# Nanobody swaps at the interface with outer membrane protein H.8

The target was outer membrane protein H.8 from Neisseria gonorrhoeae.

Target sequence: CSQEPAAPAAEATPAGEAPASEAPAAEAAPADAAEAPAAGNCAATVESNDNMQFNTKDIQVSKACKEFTITLKHTGTQPKASMGHNLVIAKAEDMDGVFKDGVGAADTDYVKPDDARVVAHTKLIGGGEESSLTLDPAKLADGDYKFACTFPGHGALMNGKVTLVD

Starting nanobody sequence: DVQLVESGGGLVQPGGSLRLSCAASGFTSSIYFMGWFRQAPGKEREFIGAINLIVGFAYYAISERGRFTISRDNSKNTLYLQMNSLRPEDTAVYYCAASTDLWGGLLRPEGYDYWGQGTLVTVSS

A model of the two together, with the target as the first chain:
Amino acid sequence: CSQEPAAPAAEATPAGEAPASEAPAAEAAPADAAEAPAAGNCAATVESNDNMQFNTKDIQVSKACKEFTITLKHTGTQPKASMGHNLVIAKAEDMDGVFKDGVGAADTDYVKPDDARVVAHTKLIGGGEESSLTLDPAKLADGDYKFACTFPGHGALMNGKVTLVD
Amino acid sequence: DVQLVESGGGLVQPGGSLRLSCAASGFTSSIYFMGWFRQAPGKEREFIGAINLIVGFAYYAISERGRFTISRDNSKNTLYLQMNSLRPEDTAVYYCAASTDLWGGLLRPEGYDYWGQGTLVTVSS
């Protein structure tokens, strides 16, 4: 018998996207360590997935770079509306406010437009997509910075530190 | 007073169905997530599923997909858990939970700041 009750779809309006009940078998990928940037390298890649995970808890940003680029990839298959991810950089002390002010900002990737606390952010992406941000490493020197996904409900599992290195 | 009140538990035969209800009242803050957990004797609370009220999608533990369905009645602020094809290993106390913390972990008990008292479901012949 192939049937499932219809109930998840009843909760999944108005996005018209597949309900989250389609989520993959739990705990798919073990966390692979994301590569730290090599000395002199001004780019990093971070992966995210359908289990609400980034593949790293630390992004190292070299002070030597005039501009540093972080590319976020979504390795899952779920759509943006139900399992979207972004990567948002702000001070640790500001991140809660950034989340709260972003909840009403679905049209701007769950980041409040012109939020002065946000150093940089990617777009919100779904499975199979990627998005990049660029930042000036000097902007990280005045405090303790973190990255997080600001899609509602993802922050506690999807965050880490941004470490400024030589 | 903030309250979550579960109802609908009871004794049911293997293969049977049961619908649990959770009525939420007294909240002055926005509720971002509501979920169902269960706890069998000697085990930790286990995630069953949750609804993300901001984006309107429900998420389920993979082991329960296809048997359990979460729904809600917007006019009554009530969350439901429809459980079908019940098995003796589904015997547990079932808890409704709510979170007013946008940061909190949707899949873990620690991400929920309000809990009901629980309703016992016994699956036995």

Every structure and binding outcome described here was predicted by computation, and none was measured.

## CDR2 and the CDR3 contact near target Phe99

Round 1 introduced V55G, F57Y and W103Y into the starting binder, the first parent. Val55 had touched target Phe151, and Phe57 target Ala12, Ala81 and Ser82. Trp103 had rested against target Met95, Phe99, Ala148, Gly155, Ala156 and Asn159. Under these swaps, the interface was predicted to become far weaker. No reliable pose emerged, so the loss could not be traced to particular contacts.

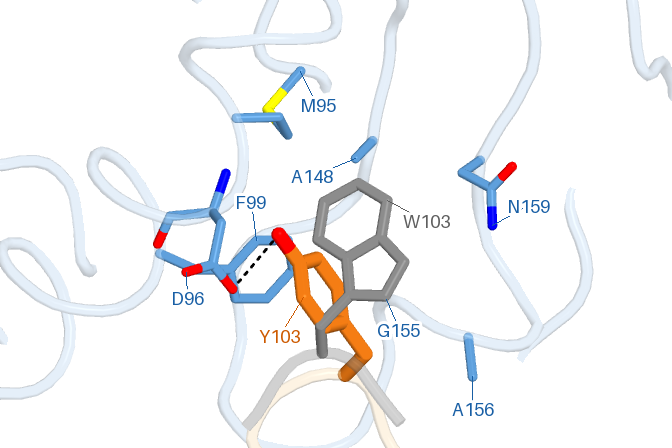
W103Y is shown near target Met95, Phe99 and Ala156, with the old side chain gray, the new one orange and target residues blue. Dashes in these pictures mark polar contacts in a single prediction; some don't hold up in repeat predictions, and the text doesn't count them.

Round 2 combined F57L and W103R, at two of those positions, with R108I, where arginine had touched target Leu157. The predicted effect was stronger binding, and this design became the parent. Leu57 kept target Ser82, and Ile108 kept target Leu157. Arg103 lay against target Phe99, formed a salt bridge with target Asp96 and made backbone hydrogen bonds to target Gly155 and Ala156. Either the charge pairing or the better hydrophobic match at position 108 may have helped, but no swap was isolated.

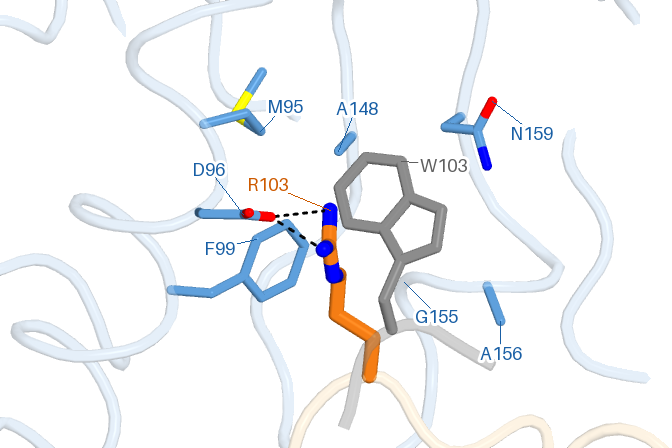
W103R is shown with target Met95, Asp96, Phe99, Gly155 and Ala156.

Round 3 made G104F at a glycine that had only grazed target Gly153 and Ala156. The swap appeared to impair predicted binding. Phe104 contacted target Ala156, but the pose shifted and binder Arg103 lost its backbone bond to target Gly155. The loop may have had too little room for a ring.

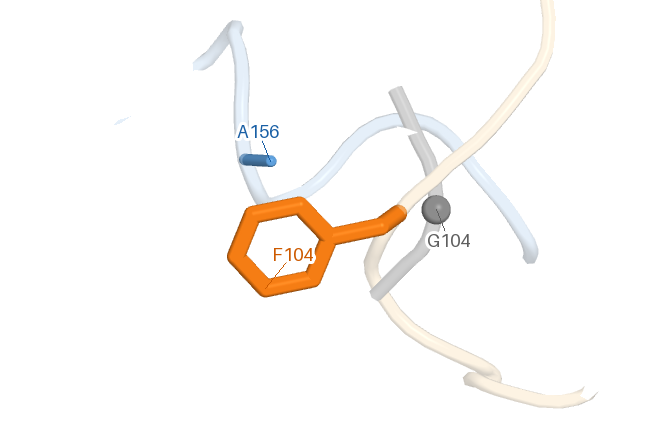
G104F is shown beside target Ala156, with the old binder laid onto the new pose.

Round 4 tested A58P, where alanine had brushed target Ala10 and Ala12. Set against the parent, the variant roughly matched it in predicted binding and was not kept. Pro58 made no stable contact. In a shifted pose, binder Tyr59 exchanged its hydrogen bond to target Ser82 for one to target Ser2, and such gains and losses may have balanced.

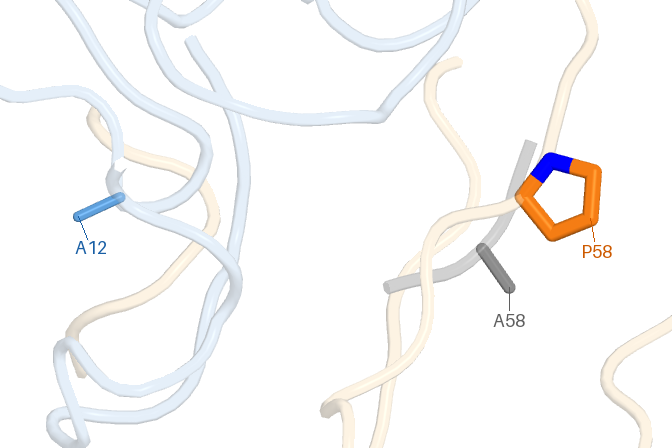
A58P is shown beside target Ala12.

Round 5 joined F33Q, A58S and Y59S. Phe33 had covered target Pro152 and Gly153, while Ala58 had made only glancing contact. Tyr59 had touched target Ser82 and Met83, bonding to the serine's backbone. This combination was expected to worsen binding greatly, and it gave no dependable pose. Removing two aromatic rings plausibly cost too much packing surface.

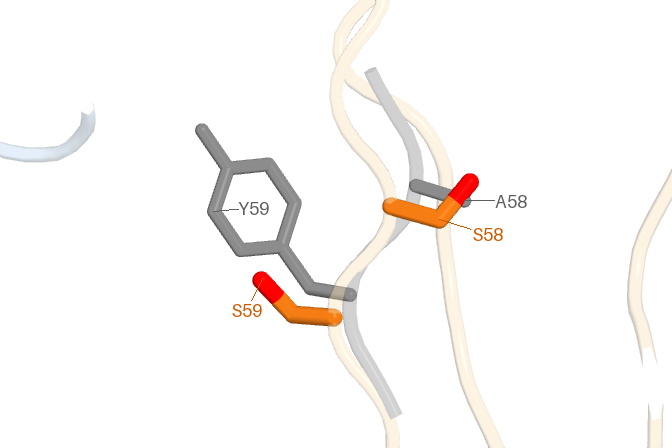
Y59S and A58S are shown with the old binder laid onto the new pose.

Round 6 brought together R103W, I108P and P109L. Arg103 had paired with target Asp96, Ile108 had touched target Leu157, and Pro109 had no regular partner. Under this set, the modelled interface became weaker. The pose changed, and although Trp103 recovered its original contacts, the salt bridge was gone and Pro108 did not engage the target. Either loss, or proline's constraint on the backbone, could have contributed.

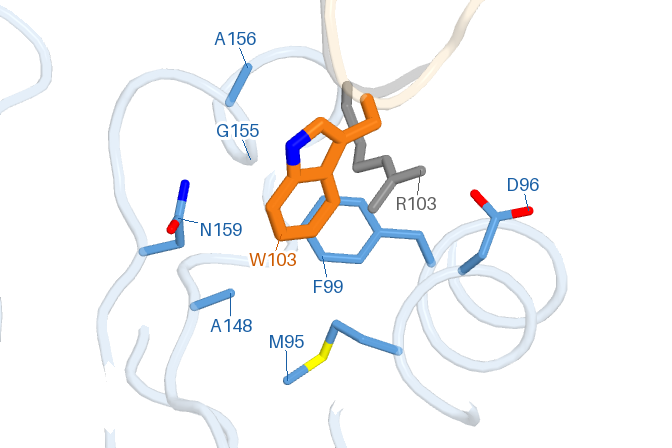
R103W is shown with target Met95, Asp96, Phe99, Ala148 and Asn159.

Round 7 replaced the same salt-bridging arginine through R103Q alone. The expected effect was binding neither stronger nor weaker, and the parent stayed. Gln103 hydrogen-bonded to target Asp96, touched target Phe99 and kept both backbone bonds. This suggested that a long, neutral polar side chain could stand in for the charged one.

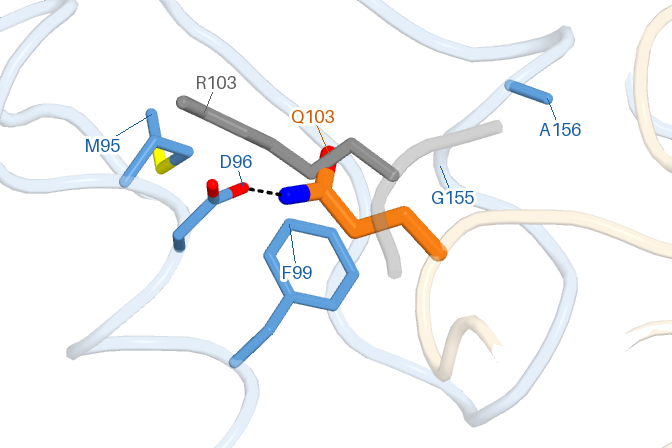
R103Q is shown with target Met95, Asp96, Phe99, Gly155 and Ala156.

## The surface around target Met52 and the flanking loop positions

Round 8 made L107K at a leucine that had contacted target Met52. The swap appeared to improve predicted binding and was carried forward. Lys107 lay against target Met52 and Leu157 and hydrogen-bonded to the backbone of target Asn51. Binder Tyr59 also left target Ser82 and gained target Met52. Lysine's slender, flexible chain probably preserved hydrophobic packing while bringing its amine to a backbone carbonyl.

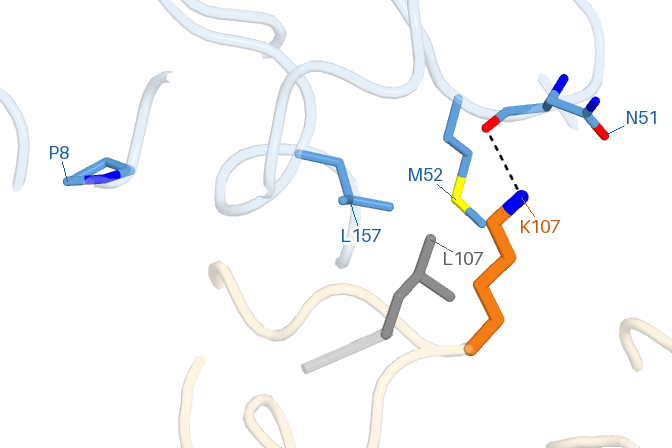
L107K is shown with target Pro8, Asn51, Met52 and Leu157.

Round 9 repeated A58P in the new parent, where Ala58 had no persistent target contact. In computed standing, the variant about equalled the parent and was not adopted. Pro58 likewise found no partner, suggesting that this side chain mattered little. New contacts from binder Ile62 to target Ala10, Ala12 and Asn51 brought no evident benefit.

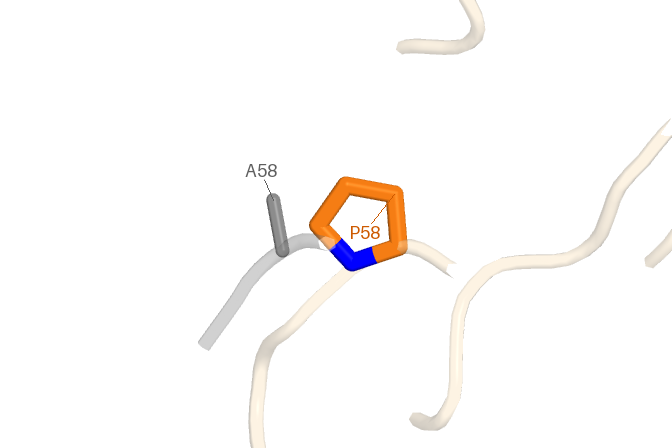
A58P is shown in close-up, with no target residue near enough to draw.

Round 10 combined V55W, G104F and L106Y. Val55 had touched target Phe151, Gly104 had skimmed target Gly153, His154 and Ala156, and Leu106 had met target Met52. Taken together, the swaps were predicted to worsen binding severely. The binder could not be placed with confidence, possibly because three larger side chains crowded the interface.

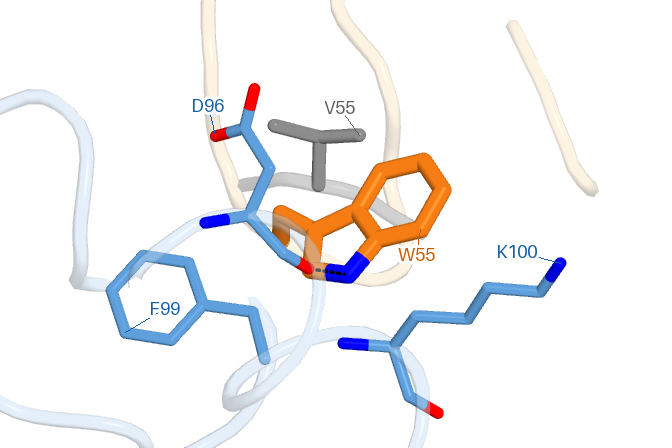
V55W is shown with target Asp96, Phe99 and Lys100, with the old binder laid onto the new pose.

Round 11 applied L106A, K107P and I108E to the stretch that had covered target Asn51, Met52 and Leu157. Under these swaps, the predicted interface became much weaker. Ala106 touched target Leu157, Pro107 kept its packing but lacked the hydrogen bond, and Glu108 made no lasting contact. A smaller side chain, a stiffer backbone and an acid beside a hydrophobic patch were all plausible causes.

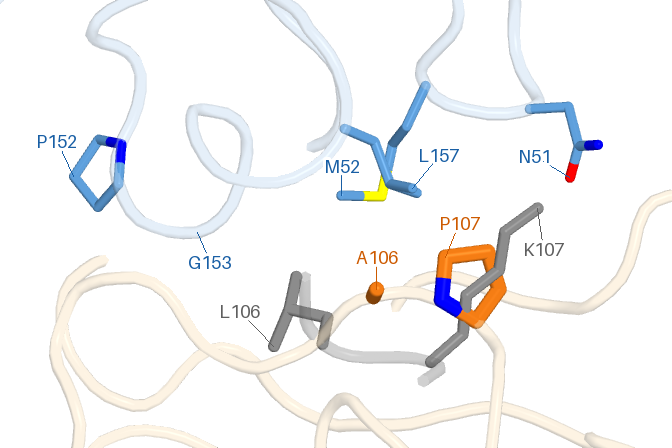
K107P and L106A are shown with target Asn51, Met52, Pro152, Gly153 and Leu157.

Round 12 tested D113L at a CDR3 aspartate with no consistent target contact. The predicted effect was weaker binding. Leu113 did not engage the target either, but the pose shifted and binder Lys107 lost its hold on target Asn51 and Met52. The aspartate may have supported the loop's shape, although the contacts did not establish this.

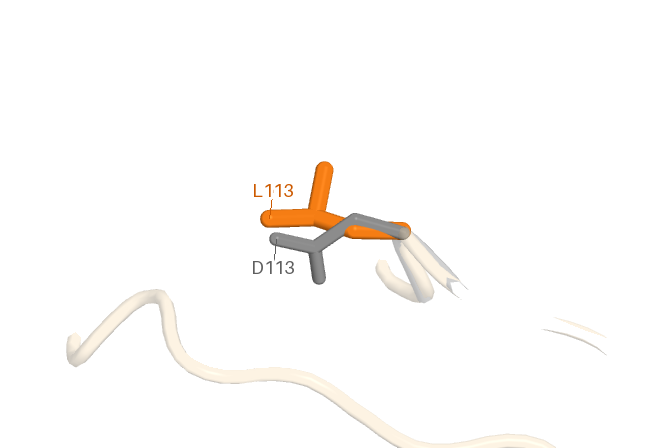
D113L is shown with the old binder laid onto the new pose.

Round 13 introduced L57Y, L102T and G104Y. Leu57 had touched target Ser82, Leu102 had touched target Lys100 and Val103, and Gly104 had made only faint contacts. The set appeared to impair modelled binding. Tyr57 gained target Ala81 and N-terminal Gln3, Glu4 and Pro5. Thr102 lost target Lys100, Tyr104 met target Ala156, and binder Arg103 packed less fully. As in round 3, a ring at position 104 may have displaced the loop.

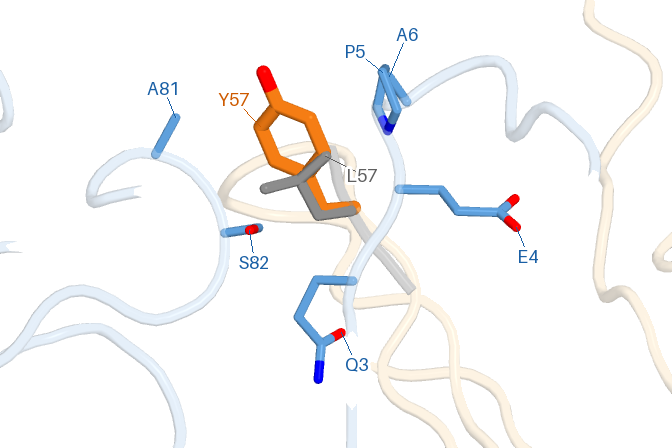
L57Y is shown with target Gln3 to Ala6, Ala81 and Ser82, with the old binder laid onto the new pose.

## CDR3 between target Asp96 and Leu157

Round 14 made R103A, removing a side chain that had touched target Met95, Asp96, Phe99 and Gly155. Compared with the parent, the variant fell far short in predicted binding. Ala103 retained target Phe99 and made backbone bonds to target Gly155 and Ala156, but the salt bridge disappeared, as did the bond from binder Lys107 to target Asn51. Backbone pairing seemed insufficient without a side chain reaching further along the target helix.

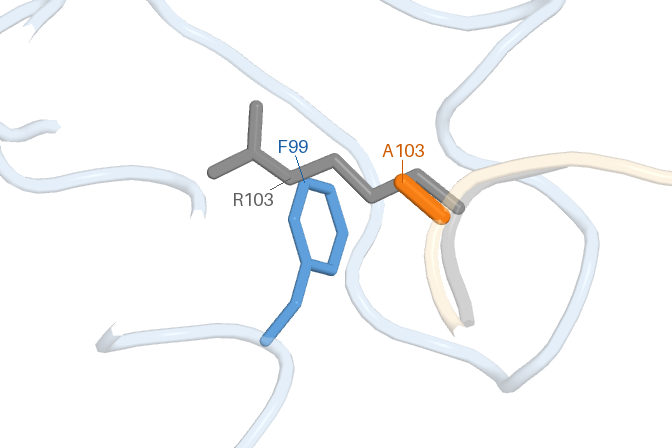
R103A is shown beside target Phe99, with the old binder laid onto the new pose.

Round 15 tested P109L alone, at a proline without a regular target partner. This swap was expected to improve binding, and the variant became the parent. Leu109 also made no stable contact, while binder Arg103 gained packing against target Ala156. Releasing proline's backbone constraint may have let CDR3 settle better, but direct contacts explained little.

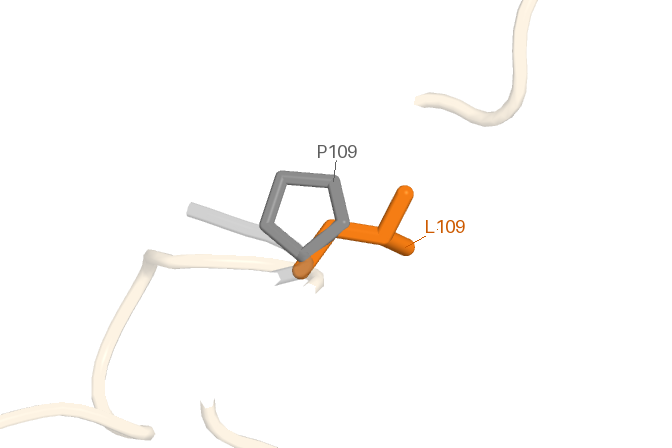
P109L is shown in close-up, with no target residue near enough to draw.

Round 16 made K107Y at the lysine that had engaged target Asn51, Met52 and Leu157. Under this swap, the computed interface became weaker. Tyr107 kept all three contacts, including the hydrogen bond, and added target Pro19. However, binder Tyr59 lost target Met52 and Met83, and binder Arg103 no longer packed against target Asp96. The rigid ring probably fitted at its neighbours' expense.

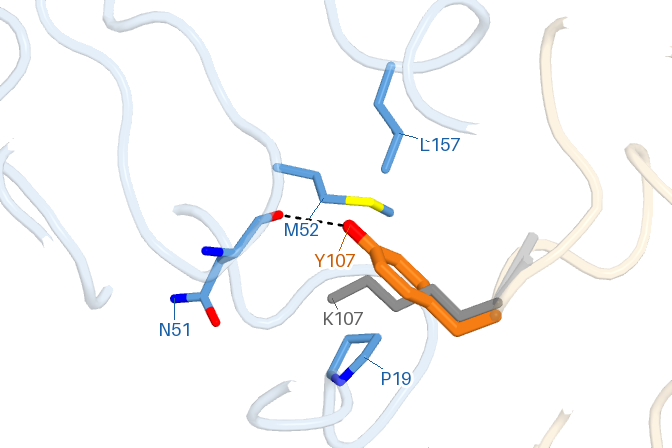
K107Y is shown with target Pro19, Asn51, Met52 and Leu157, with the old binder laid onto the new pose.

Round 17 combined L57F, R103W and I108L. Leu57 had touched target Ser82, Arg103 had spanned from target Asp96 to Ala156, and Ile108 had touched target Ala156 and Leu157. The computed effect was essentially unchanged binding, so the parent remained. Phe57 added target Ala81, and Leu108 kept target Leu157. Trp103 lacked the salt bridge but kept both backbone bonds and reached target Ala148 and Asn159, so broader packing may have compensated. Because positions 57 and 103 had reverted without net cost, the result hinted, without proof, that a hydrophobic residue at 108 had mattered in round 2.

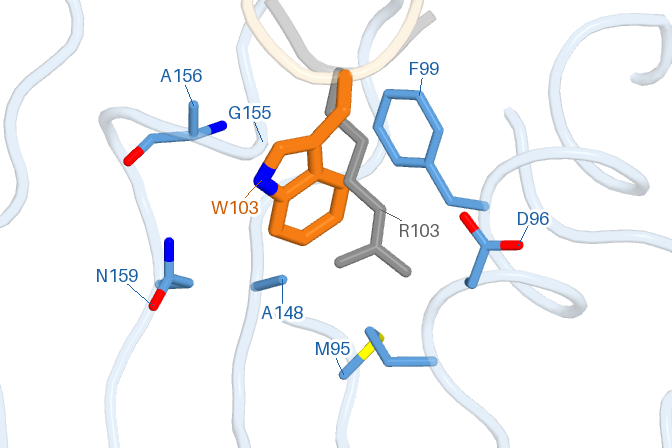
R103W is shown with target Met95, Asp96, Phe99, Ala148, Gly155, Ala156 and Asn159.

Round 18 joined N52W, R103N and L106Y. Binder Asn52 had hydrogen-bonded to the backbone of target Pro152, Arg103 had paired with target Asp96, and Leu106 had touched target Met52. The swaps appeared to impair predicted binding sharply, and no trustworthy pose resulted. Lost polar contacts and added bulk were both possible reasons and could not be separated.

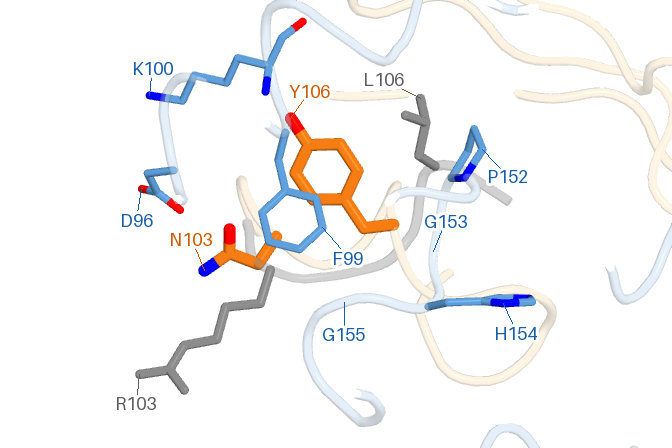
L106Y and R103N are shown with target Asp96, Phe99, Lys100 and Pro152 to Gly155, with the old binder laid onto the new pose.

## The interface as a whole

The best design came from round 15 and carried F57L, W103R, L107K, R108I and P109L. Its predicted binding was far better than that of the starting design, and its interface was modelled with moderate confidence.

Final nanobody sequence: DVQLVESGGGLVQPGGSLRLSCAASGFTSSIYFMGWFRQAPGKEREFIGAINLIVGLAYYAISERGRFTISRDNSKNTLYLQMNSLRPEDTAVYYCAASTDLRGGLKILEGYDYWGQGTLVTVSS

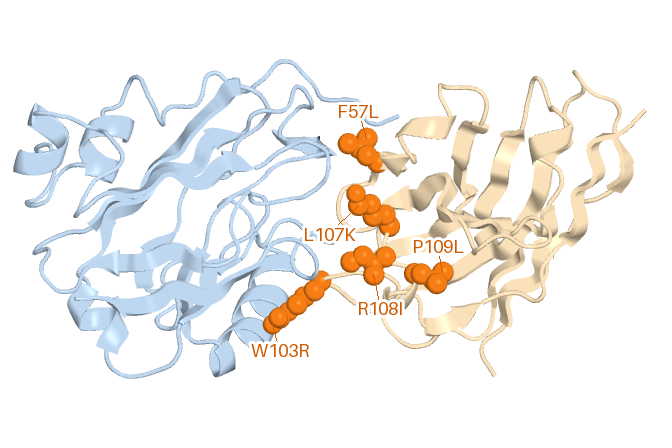
The final complex is shown with the target pale blue, the binder pale orange and the side chains that differ from the start as orange spheres.

The predictions favored an interface carried largely by CDR3. Binder position 103 needed reach as well as backbone bonding to the target's Gly155–Ala156 loop. Arginine or glutamine engaged target Asp96, and tryptophan offered broad packing in a suitable background. Around target Met52 and Leu157, the favored binder residues were leucine at 106, flexible lysine at 107 and an aliphatic side chain at 108. Leucine was preferred to proline at 109, apparently for indirect reasons.

Binder Phe33, Asn52, Ile54, Val55 and Leu102 surrounded the target's Phe151–Gly153 segment, while binder Leu57 and Tyr59 covered target Ser82 and Met83. The predictions supported keeping this mostly hydrophobic surface and its hydrogen bonds, although none of these positions was changed alone.

In the binder, the predictions disfavored alanine at 103, an aromatic ring in place of Gly104 or Lys107, and leucine in place of Asp113. Combinations that replaced Leu106 or put proline or glutamate at 108 also fared poorly. Extra contacts with the target's N-terminal stretch did not signal better predicted binding, and the models instead favored keeping CDR3 closely seated against target Asp96, Phe99, Met52 and Leu157.